# A nanobody against a Bacteroidota DUF4440 domain-containing protein

The surface covered by this nanobody spans a short helical stretch, several strands and nearby loops of a DUF4440 domain-containing protein from Bacteroidota. It mixes aromatic and aliphatic side chains with glycines, polar groups and glutamates. All structures and binding effects described here were predicted computationally, not measured.

Target sequence: MKQYLLPLIMITLLFTGSATSTRAQKPSQAITQTILALDSLFWTSYNQCDSERMKQFVSDDVEFYHDKGGITLGKEKFLSSIKNNLCSNKEYRVRREAVKGTIHVYPLYNADQAYGAIISGDHYFYEHEKGKKEQLAGLAKFSNLWLLQNGTWRMARVLSYDHGPAPLPQLQKRP

Starting nanobody: QVQLVESGGGLVQPGRSLRLSCAASGYNVYMQPMAWYRQAPGKQRELVASIKFFGRTNYADSVKGRFTISRDNGKNTVYLQMNSLKPEDTAVYYCNVGLGRYWGQGTQVTVSS

Predicted starting complex, target first:
């Protein structure tokens, strides 16, 4: 009885040792995974029109630069523009989707201390008129700066640029 | 509180040009679909031109190649450039924002031979 319990305890200690060895990540990989998750959570809240969740990701001094929409300065104005322009019209909605394979994360260091990261890539925009099928409408580039401040990541600079019509080969092939 | 103010209408001779403007106030039109409609006396209101969030445009066949819709988001304004005007273009022109959500009061365009 005692000998069978001792091997089980030793196996549990070995799993603890193995779990310790599986926790080792390069700092840049941990930052990249964190920023990818935060980016996904922010844009999910954007698509859900959840302004309370969106504001948790955004710095007080956020700046938004849009190549066709101009400049938005500050958290209140940034969130209210999304709420009032996109989310208040029940007849027309816009949904954002990152283009897979285009997303890159670039950690930023001062000496050996991470202070931020840039996430960049392409994103699609879909439009949905009530009572109609959602349509692929646009393609743009994005580059967003996240800053690490007192252990919290916040989106501080939001760049959305090169907005244009999306390539529509699938829509053109469908009757 | 939301207002759409059309301007630039008037009386012109056939073959001439007009530029209509629609300035929005009390509502930011950024990322909204915008359109021009017209209504001639005794006729139904018809779509003339539309411009989507990403710049995709549509035109009525009767105006294609003569009219151009554009937008200036910084000025919260949509435009209709009307070239080679015809008597058939005589109507009240209405600005629309948000797929029927907001309408202007209209501006008269009269093309008289």
């Amino acid at each position: 009885m005692k000998q069978y319990l001792l091997p089980l305890i030793m196996i549990t200690l070995l799993f603890t040792g193995s779990a310790t060895s599986t926790r080792a990540q390069k700092p840049s990989q941990a930052i990249t995974q964190t920023i990818l998750a935060l980016d996904s959570l922010f844009w999910t809240s954007y698509n859900q029109c959840d302004s309370e969740r969106m504001k948790q990701f955004v710095s007080d001094d956020v700046e938004f630069y849009h190549d066709k929409g101009g400049i938005t300065l500050g958290k209140e104005k940034f969130l209210s523009s999304i709420k009032n322009n996109l989310c208040s019209n029940k007849e027309y909605r816009v949904r954002r989707e990152a283009v897979k394979g285009t997303i890159h994360v670039y950690p930023l260091y001062n000496a050996d201390q991470a202070y931020g990261a840039i996430i960049s890539g392409d994103h699609y925009f879909y439009e949905h008129e009530k009572g109609k099928k959602e349509q692929l409408a646009g393609l743009a580039k994005f580059s967003n700066l996240w800053l690490l401040q007192n252990g919290t990541w916040r989106m501080a600079r939001v760049l959305s640029y090169d907005h244009g019509p999306a390539p529509l080969p699938q829509l053109q092939k469908r009757p | 509180q939301v207002q759409l103010v059309e301007s630039g209408g008037g009386l012109v001779q056939p073959g001439r040009s007009l530029r209509l403007s629609c300035a929005a106030s009390g509502y930011n039109v950024y990322m909204q679909p915008m359109a021009w409609y017209r209504q001639a006396p005794g006729k139904q209101r018809e779509l003339v031109a539309s411009i989507k969030f990403f710049g995709r445009t549509n035109y009525a066949d009767s105006v294609k190649g003569r009219f151009t819709i554009s937008r200036d988001n910084g000025k919260n304004t949509v435009y209709l450039q009307m070239n080679s005007l015809k008597p058939e273009d005589t109507a009240v022109y209405y600005c629309n924002v948000g797929l029927g959500r907001y309408w202007g009061q209209g501006t008269q365009v009269t093309v008289s031979s």

Residues are numbered sequentially along each chain, not by an antibody convention. Each design made one change to the current lead, initially the starting nanobody, and was compared with it.

## 1. F53M in CDR2

The binder's F53, which lay against target F125, became methionine. The change was predicted to be advantageous, and this design became the current lead. M53 only grazed target L86, Y92, V94 and E127. A flexible chain may have fitted among them more easily than a rigid ring, though such light contacts leave the explanation uncertain.

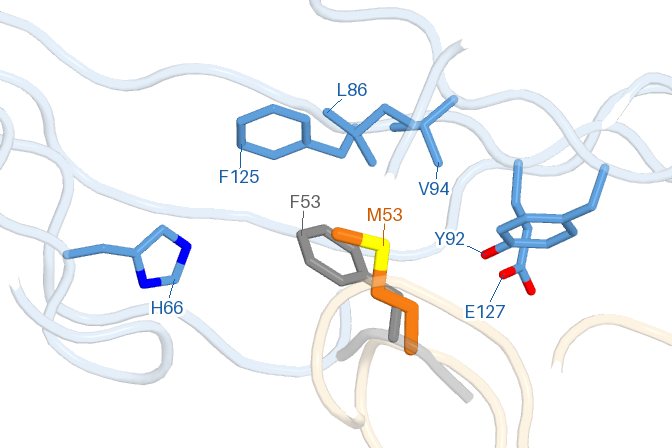
F53M near target L86, Y92, V94, F125 and E127, with the old side chain gray, the new one orange and target residues blue. The close-ups each come from a single predicted structure, whose polar contacts are dashed; the text follows the consensus of the predictions, so the two can differ.

## 2. P33L in CDR1

Leucine replaced the binder's P33, which rested on target Y92. The predicted effect was negative. L33 still met Y92 and binder M53 gained contact with target V94, but binder Q32 lost its hydrogen bond to target N89, and binder L99 left Y92. Proline restricts the backbone, so it may have kept neighboring residues in position.

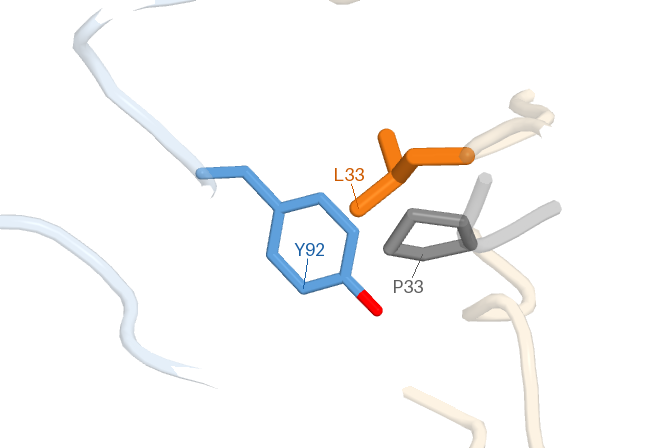
P33L beside target Y92.

## 3. F54L in CDR2

The binder's F54 covered target F125, A137 and G138 before being changed to leucine. This was predicted to be severely damaging. The complex could not be modelled reliably, so no new contacts could be assigned. Losing a flat ring suited to this nonpolar patch was a plausible cause.

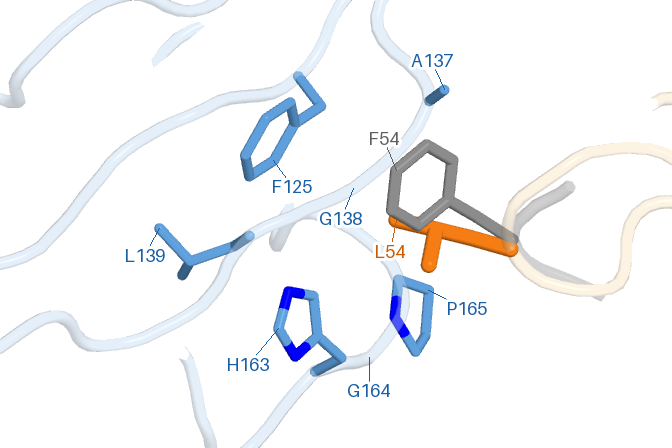
F54L with target F125, A137, G138 and H163 to P165.

## 4. R101Q in CDR3

The binder's R101, which hydrogen-bonded to target S88 and lay along S88 and N89, became glutamine. The change was predicted to be neutral and was not retained. Q101 kept a hydrogen bond to S88 and contact with N89, suggesting that these uncharged partners did not require a positive charge.

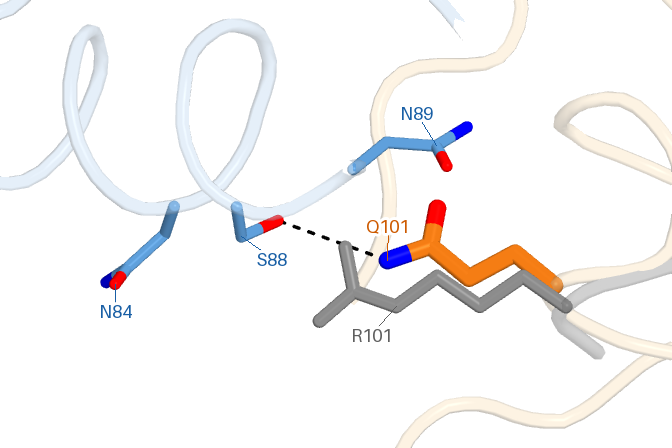
R101Q near target N84, S88 and N89.

## 5. M31F in CDR1

Phenylalanine replaced the binder's M31, which touched target N85 and L86. The predicted effect was positive, making this design the current lead, with both F53M and M31F. F31 kept those contacts and also reached target H66 and G69, while binder M53 settled against target Y92 and V94. The broad ring probably filled space that methionine had left open.

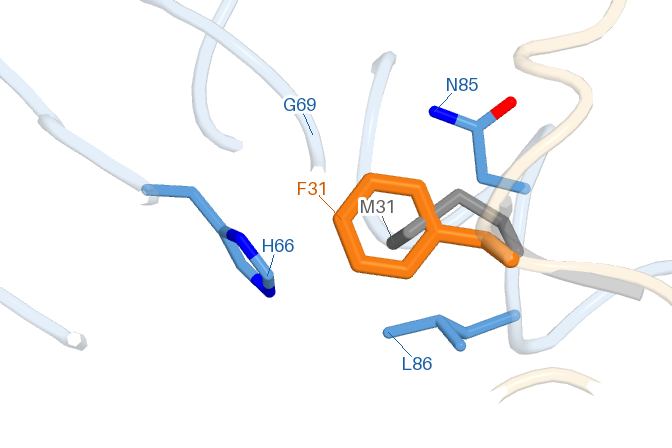
M31F among target H66, G69, N85 and L86.

## 6. F54L in CDR2

In the current lead, the binder's F54 contacted target F125, E127, A137, G138 and G164. Changing it to leucine in this background was predicted to be deleterious. L54 retained only A137 and G138, and binder M53 lost target Y92. Leucine preserved the nonpolar character but apparently could not span the patch.

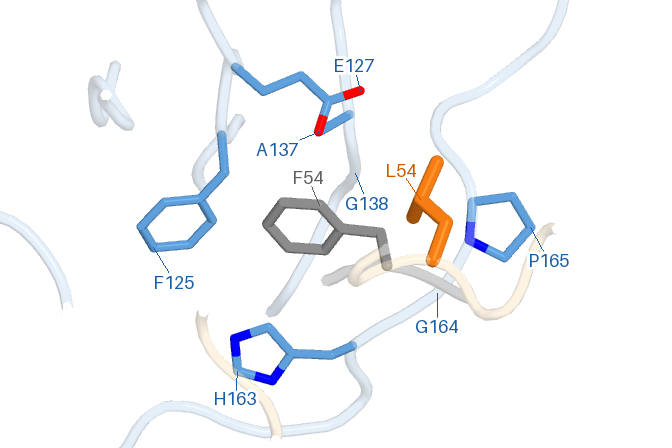
F54L with target F125, E127, A137, G138 and G164.

## 7. Y30E in CDR1

The binder's Y30, seated against target H66 and K68, became glutamate. A strongly negative effect was predicted. E30 hydrogen-bonded to the backbone of target G69 but lost both of tyrosine's contacts. Binder N28 and F31 also lost their hold on G69. One new hydrogen bond seemingly could not replace a ring lying against histidine and lysine.

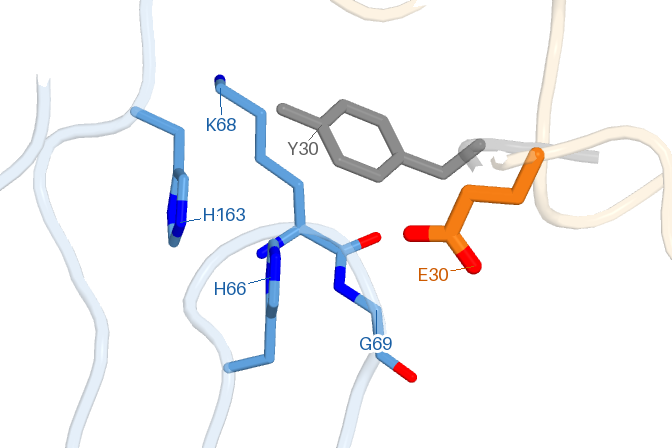
Y30E near target H66, K68 and G69.

## 8. Y27K in CDR1

Lysine replaced the binder's Y27, which only brushed target N84, N85, S88 and N89. The change was predicted to be tolerated, without advantage, and the current lead stood. K27 hydrogen-bonded to S88 and the backbone of N84. Other contacts shifted, including loss of the bond between binder Q32 and target N89, so gains and losses may have cancelled.

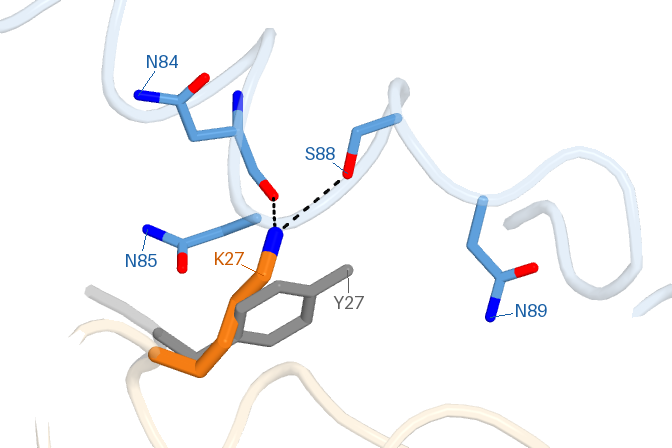
Y27K beside target N84, N85, S88 and N89.

## 9. F31V in CDR1

The binder's F31, which bridged target H66 and G69 to N85 and L86, became valine. This design was inferior by the computed score. V31 reached only N85 and L86, as methionine had. Binder K52 gained a salt bridge to target E127, but this apparently did not compensate for the ring's lost reach.

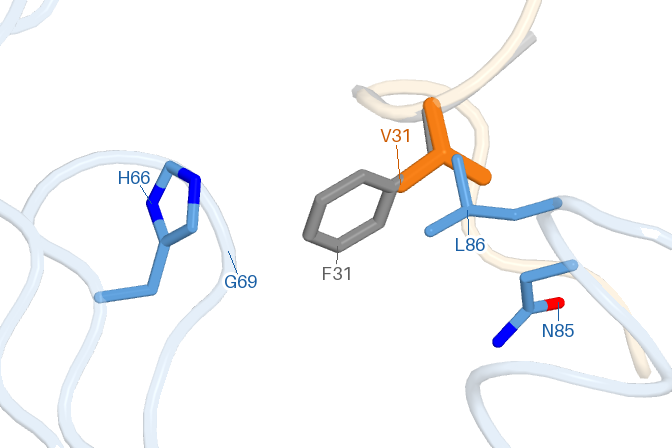
F31V among target H66, G69, N85 and L86.

## 10. R56S in CDR2

The binder's R56 formed a salt bridge with target E127 before being shortened to serine. The change was predicted to be beneficial, and it joined F53M and M31F in the current lead. S56 made no stable contact with the target, and binder M53, F54 and N73 each lost some contact. The contacts did not explain the gain, although exposed salt bridges often contribute little because both charges must shed water.

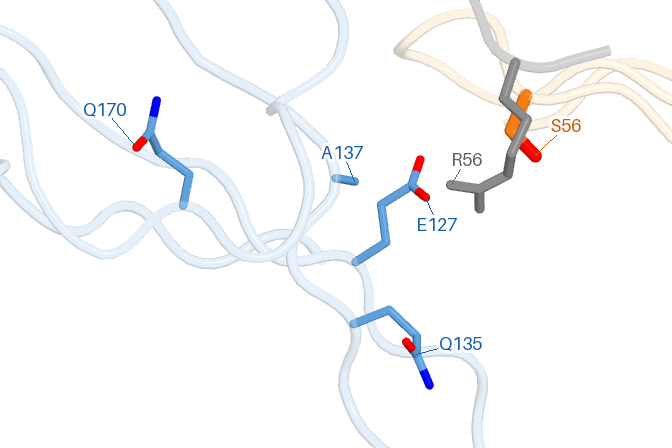
R56S near target E127, Q135 and A137.

## 11. N58K in CDR2

The binder's N58, which had no lasting contact with the target, became lysine. The predicted effect was negligible, and the change was dropped. K58 also stayed clear of the target, probably too far away for its charge to matter.

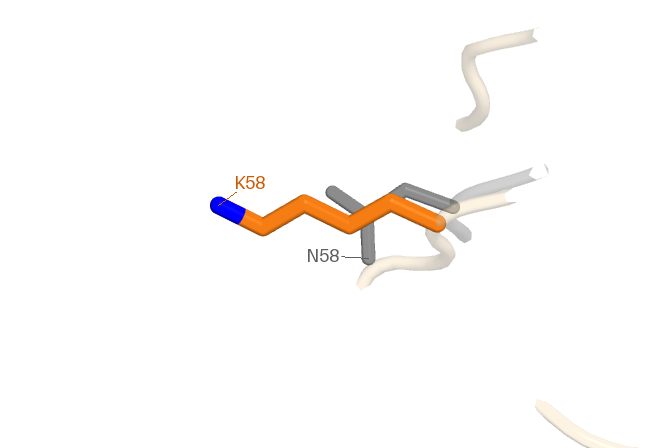
N58K, with no target residue close enough to be drawn.

## 12. Y27F in CDR1

Changing the binder's Y27 to phenylalanine removed the hydroxyl from a ring that skimmed target N84 and N85. This was predicted to be neutral, so tyrosine stayed. F27 skimmed the same residues, suggesting that the hydroxyl added little. Binder R101 lost contact with target S88 without an evident penalty.

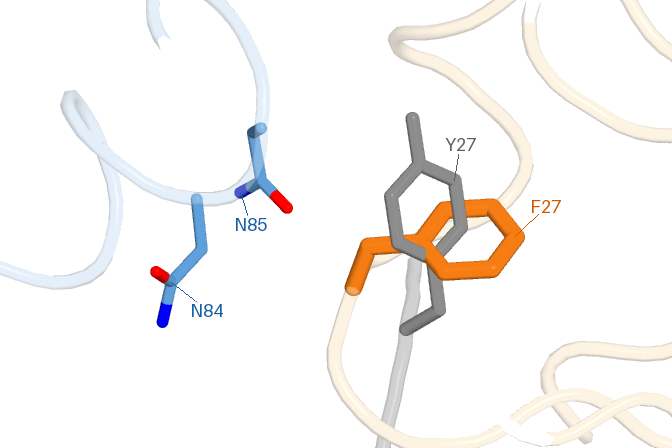
Y27F beside target N84 and N85.

## 13. Y27H in CDR1

Histidine next replaced the binder's Y27, still in light contact with target N84 and N85. The design was comparable to the current lead by the computed score and was set aside. H27 just reached N85. Together with the lysine and phenylalanine results, this suggested a permissive position at the rim of the interface.

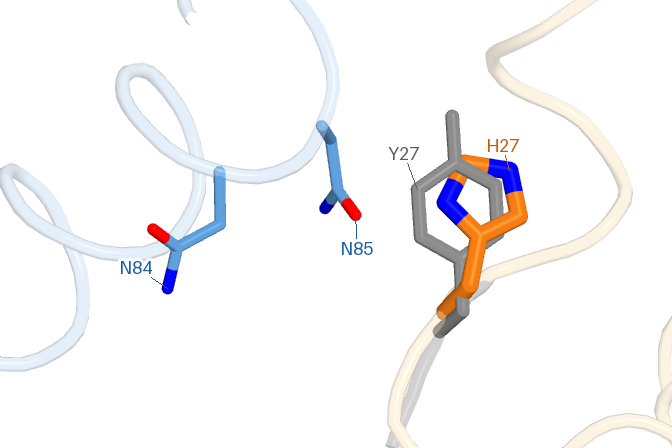
Y27H beside target N84 and N85.

## 14. Y30K in CDR1

The binder's Y30, lying against target H66 and K68, became lysine. The change was predicted to be highly damaging. K30 merely grazed target G69, and binder N28 lost its hydrogen bond to that residue's backbone. Repulsion from K68 may have contributed, but since both charges fared badly here, loss of the ring was the likelier common cause.

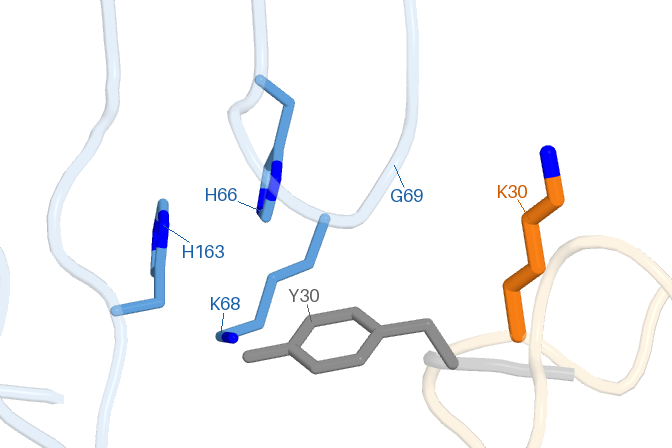
Y30K near target H66, K68 and G69.

## 15. F54V in CDR2

Valine replaced the binder's F54, which covered target F125, E127, A137 and G138. The predicted effect was negative. V54 kept A137 and G138 and picked up target P165, but lost F125 and E127. Like leucine, it appeared too small to cover the whole patch.

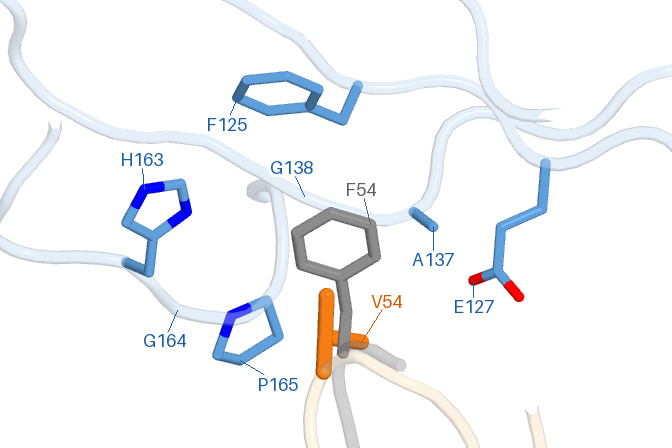
F54V with target F125, E127, A137, G138 and P165.

## 16. F31Y in CDR1

The binder's F31, in contact with target H66, G69, N85 and L86, became tyrosine. This was predicted to be tolerated but no better, so phenylalanine remained. Y31 touched the same residues. The ring seemed to be what mattered, with the hydroxyl accommodated at no clear gain or cost.

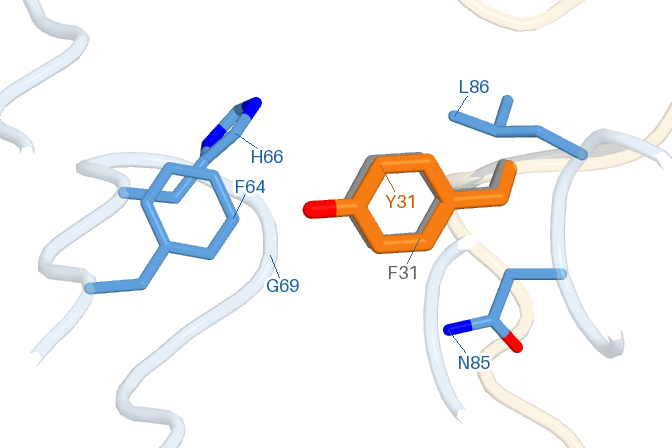
F31Y among target F64, H66, G69, N85 and L86.

## 17. F54W in CDR2

The binder's F54, spanning target F125, E127, A137 and G138, was enlarged to tryptophan. The change was predicted to be deleterious. W54 kept all but E127 and added target V94 and G164, while binder M53 lost V94. The larger ring may have crowded out its neighbor. With smaller residues also disfavored, the site appeared to select for shape as well as nonpolar area.

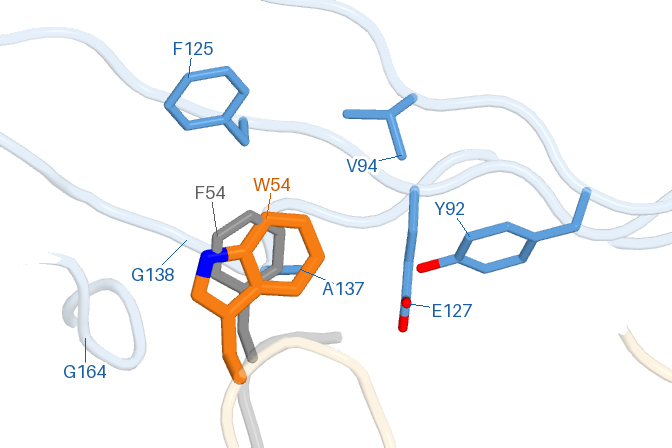
F54W with target V94, F125, E127, A137, G138 and G164.

## 18. P33L in CDR1

The binder's P33, resting on target Y92, became leucine in the updated background. This design was inferior by the computed score. L33 touched Y92 and target E129, and binder K52 and M53 gained contacts with Y92. In CDR3, however, binder L99 left E129, and binder R101 no longer lay against target S88 and N89. As before, replacing proline seemed to unsettle neighboring contacts.

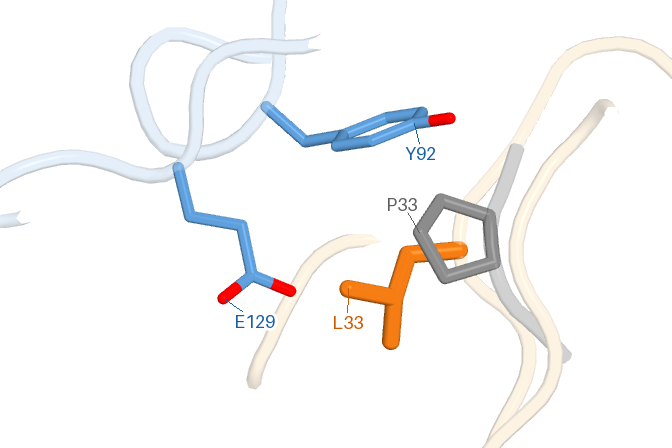
P33L beside target Y92 and E129.

## The final design and what the target favors

Design 10, carrying M31F, F53M and R56S, was the best overall. It was predicted to be far superior to the starting nanobody, with a confidently modelled interface.

Final nanobody: QVQLVESGGGLVQPGRSLRLSCAASGYNVYFQPMAWYRQAPGKQRELVASIKMFGSTNYADSVKGRFTISRDNGKNTVYLQMNSLKPEDTAVYYCNVGLGRYWGQGTQVTVSS

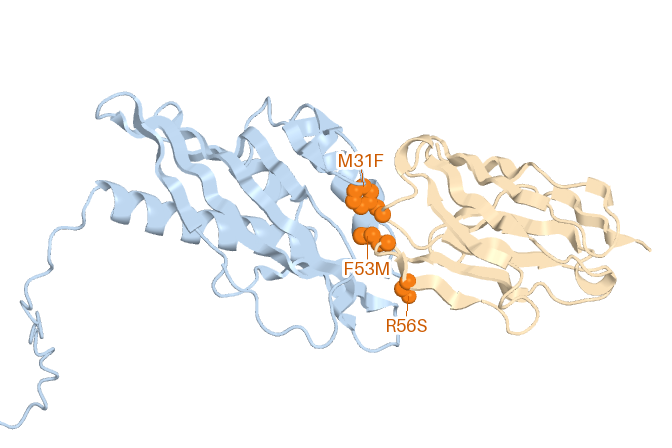
The final complex, with the target pale blue, the binder pale orange and side chains that differ from the start as orange spheres.

The predictions favored an interface carried by aromatic rings at binder positions 30, 31 and 54. These were tyrosine at 30 against target H66 and K68, phenylalanine or tyrosine at 31 reaching from target H66 and G69 to N85 and L86, and phenylalanine at 54 over target F125, E127, A137 and G138. They also favored proline at 33 on target Y92, flexible methionine at 53 beside target V94, and serine over arginine at 56.

Supporting contacts, never varied directly, included hydrogen bonds from binder N28, Q32 and G98, the salt bridge from binder K52 to target E129, and binder L99 against target E91, Y92 and E129. Binder positions 27, 58 and 101 accepted every substitution tried.

The changes to avoid, according to the predictions, were either charge at binder position 30, a smaller aliphatic residue at 31, leucine at 33, and either shrinking or enlarging the side chain at 54. Well-fitted rings appeared to count for more on this surface than added hydrogen bonds or salt bridges.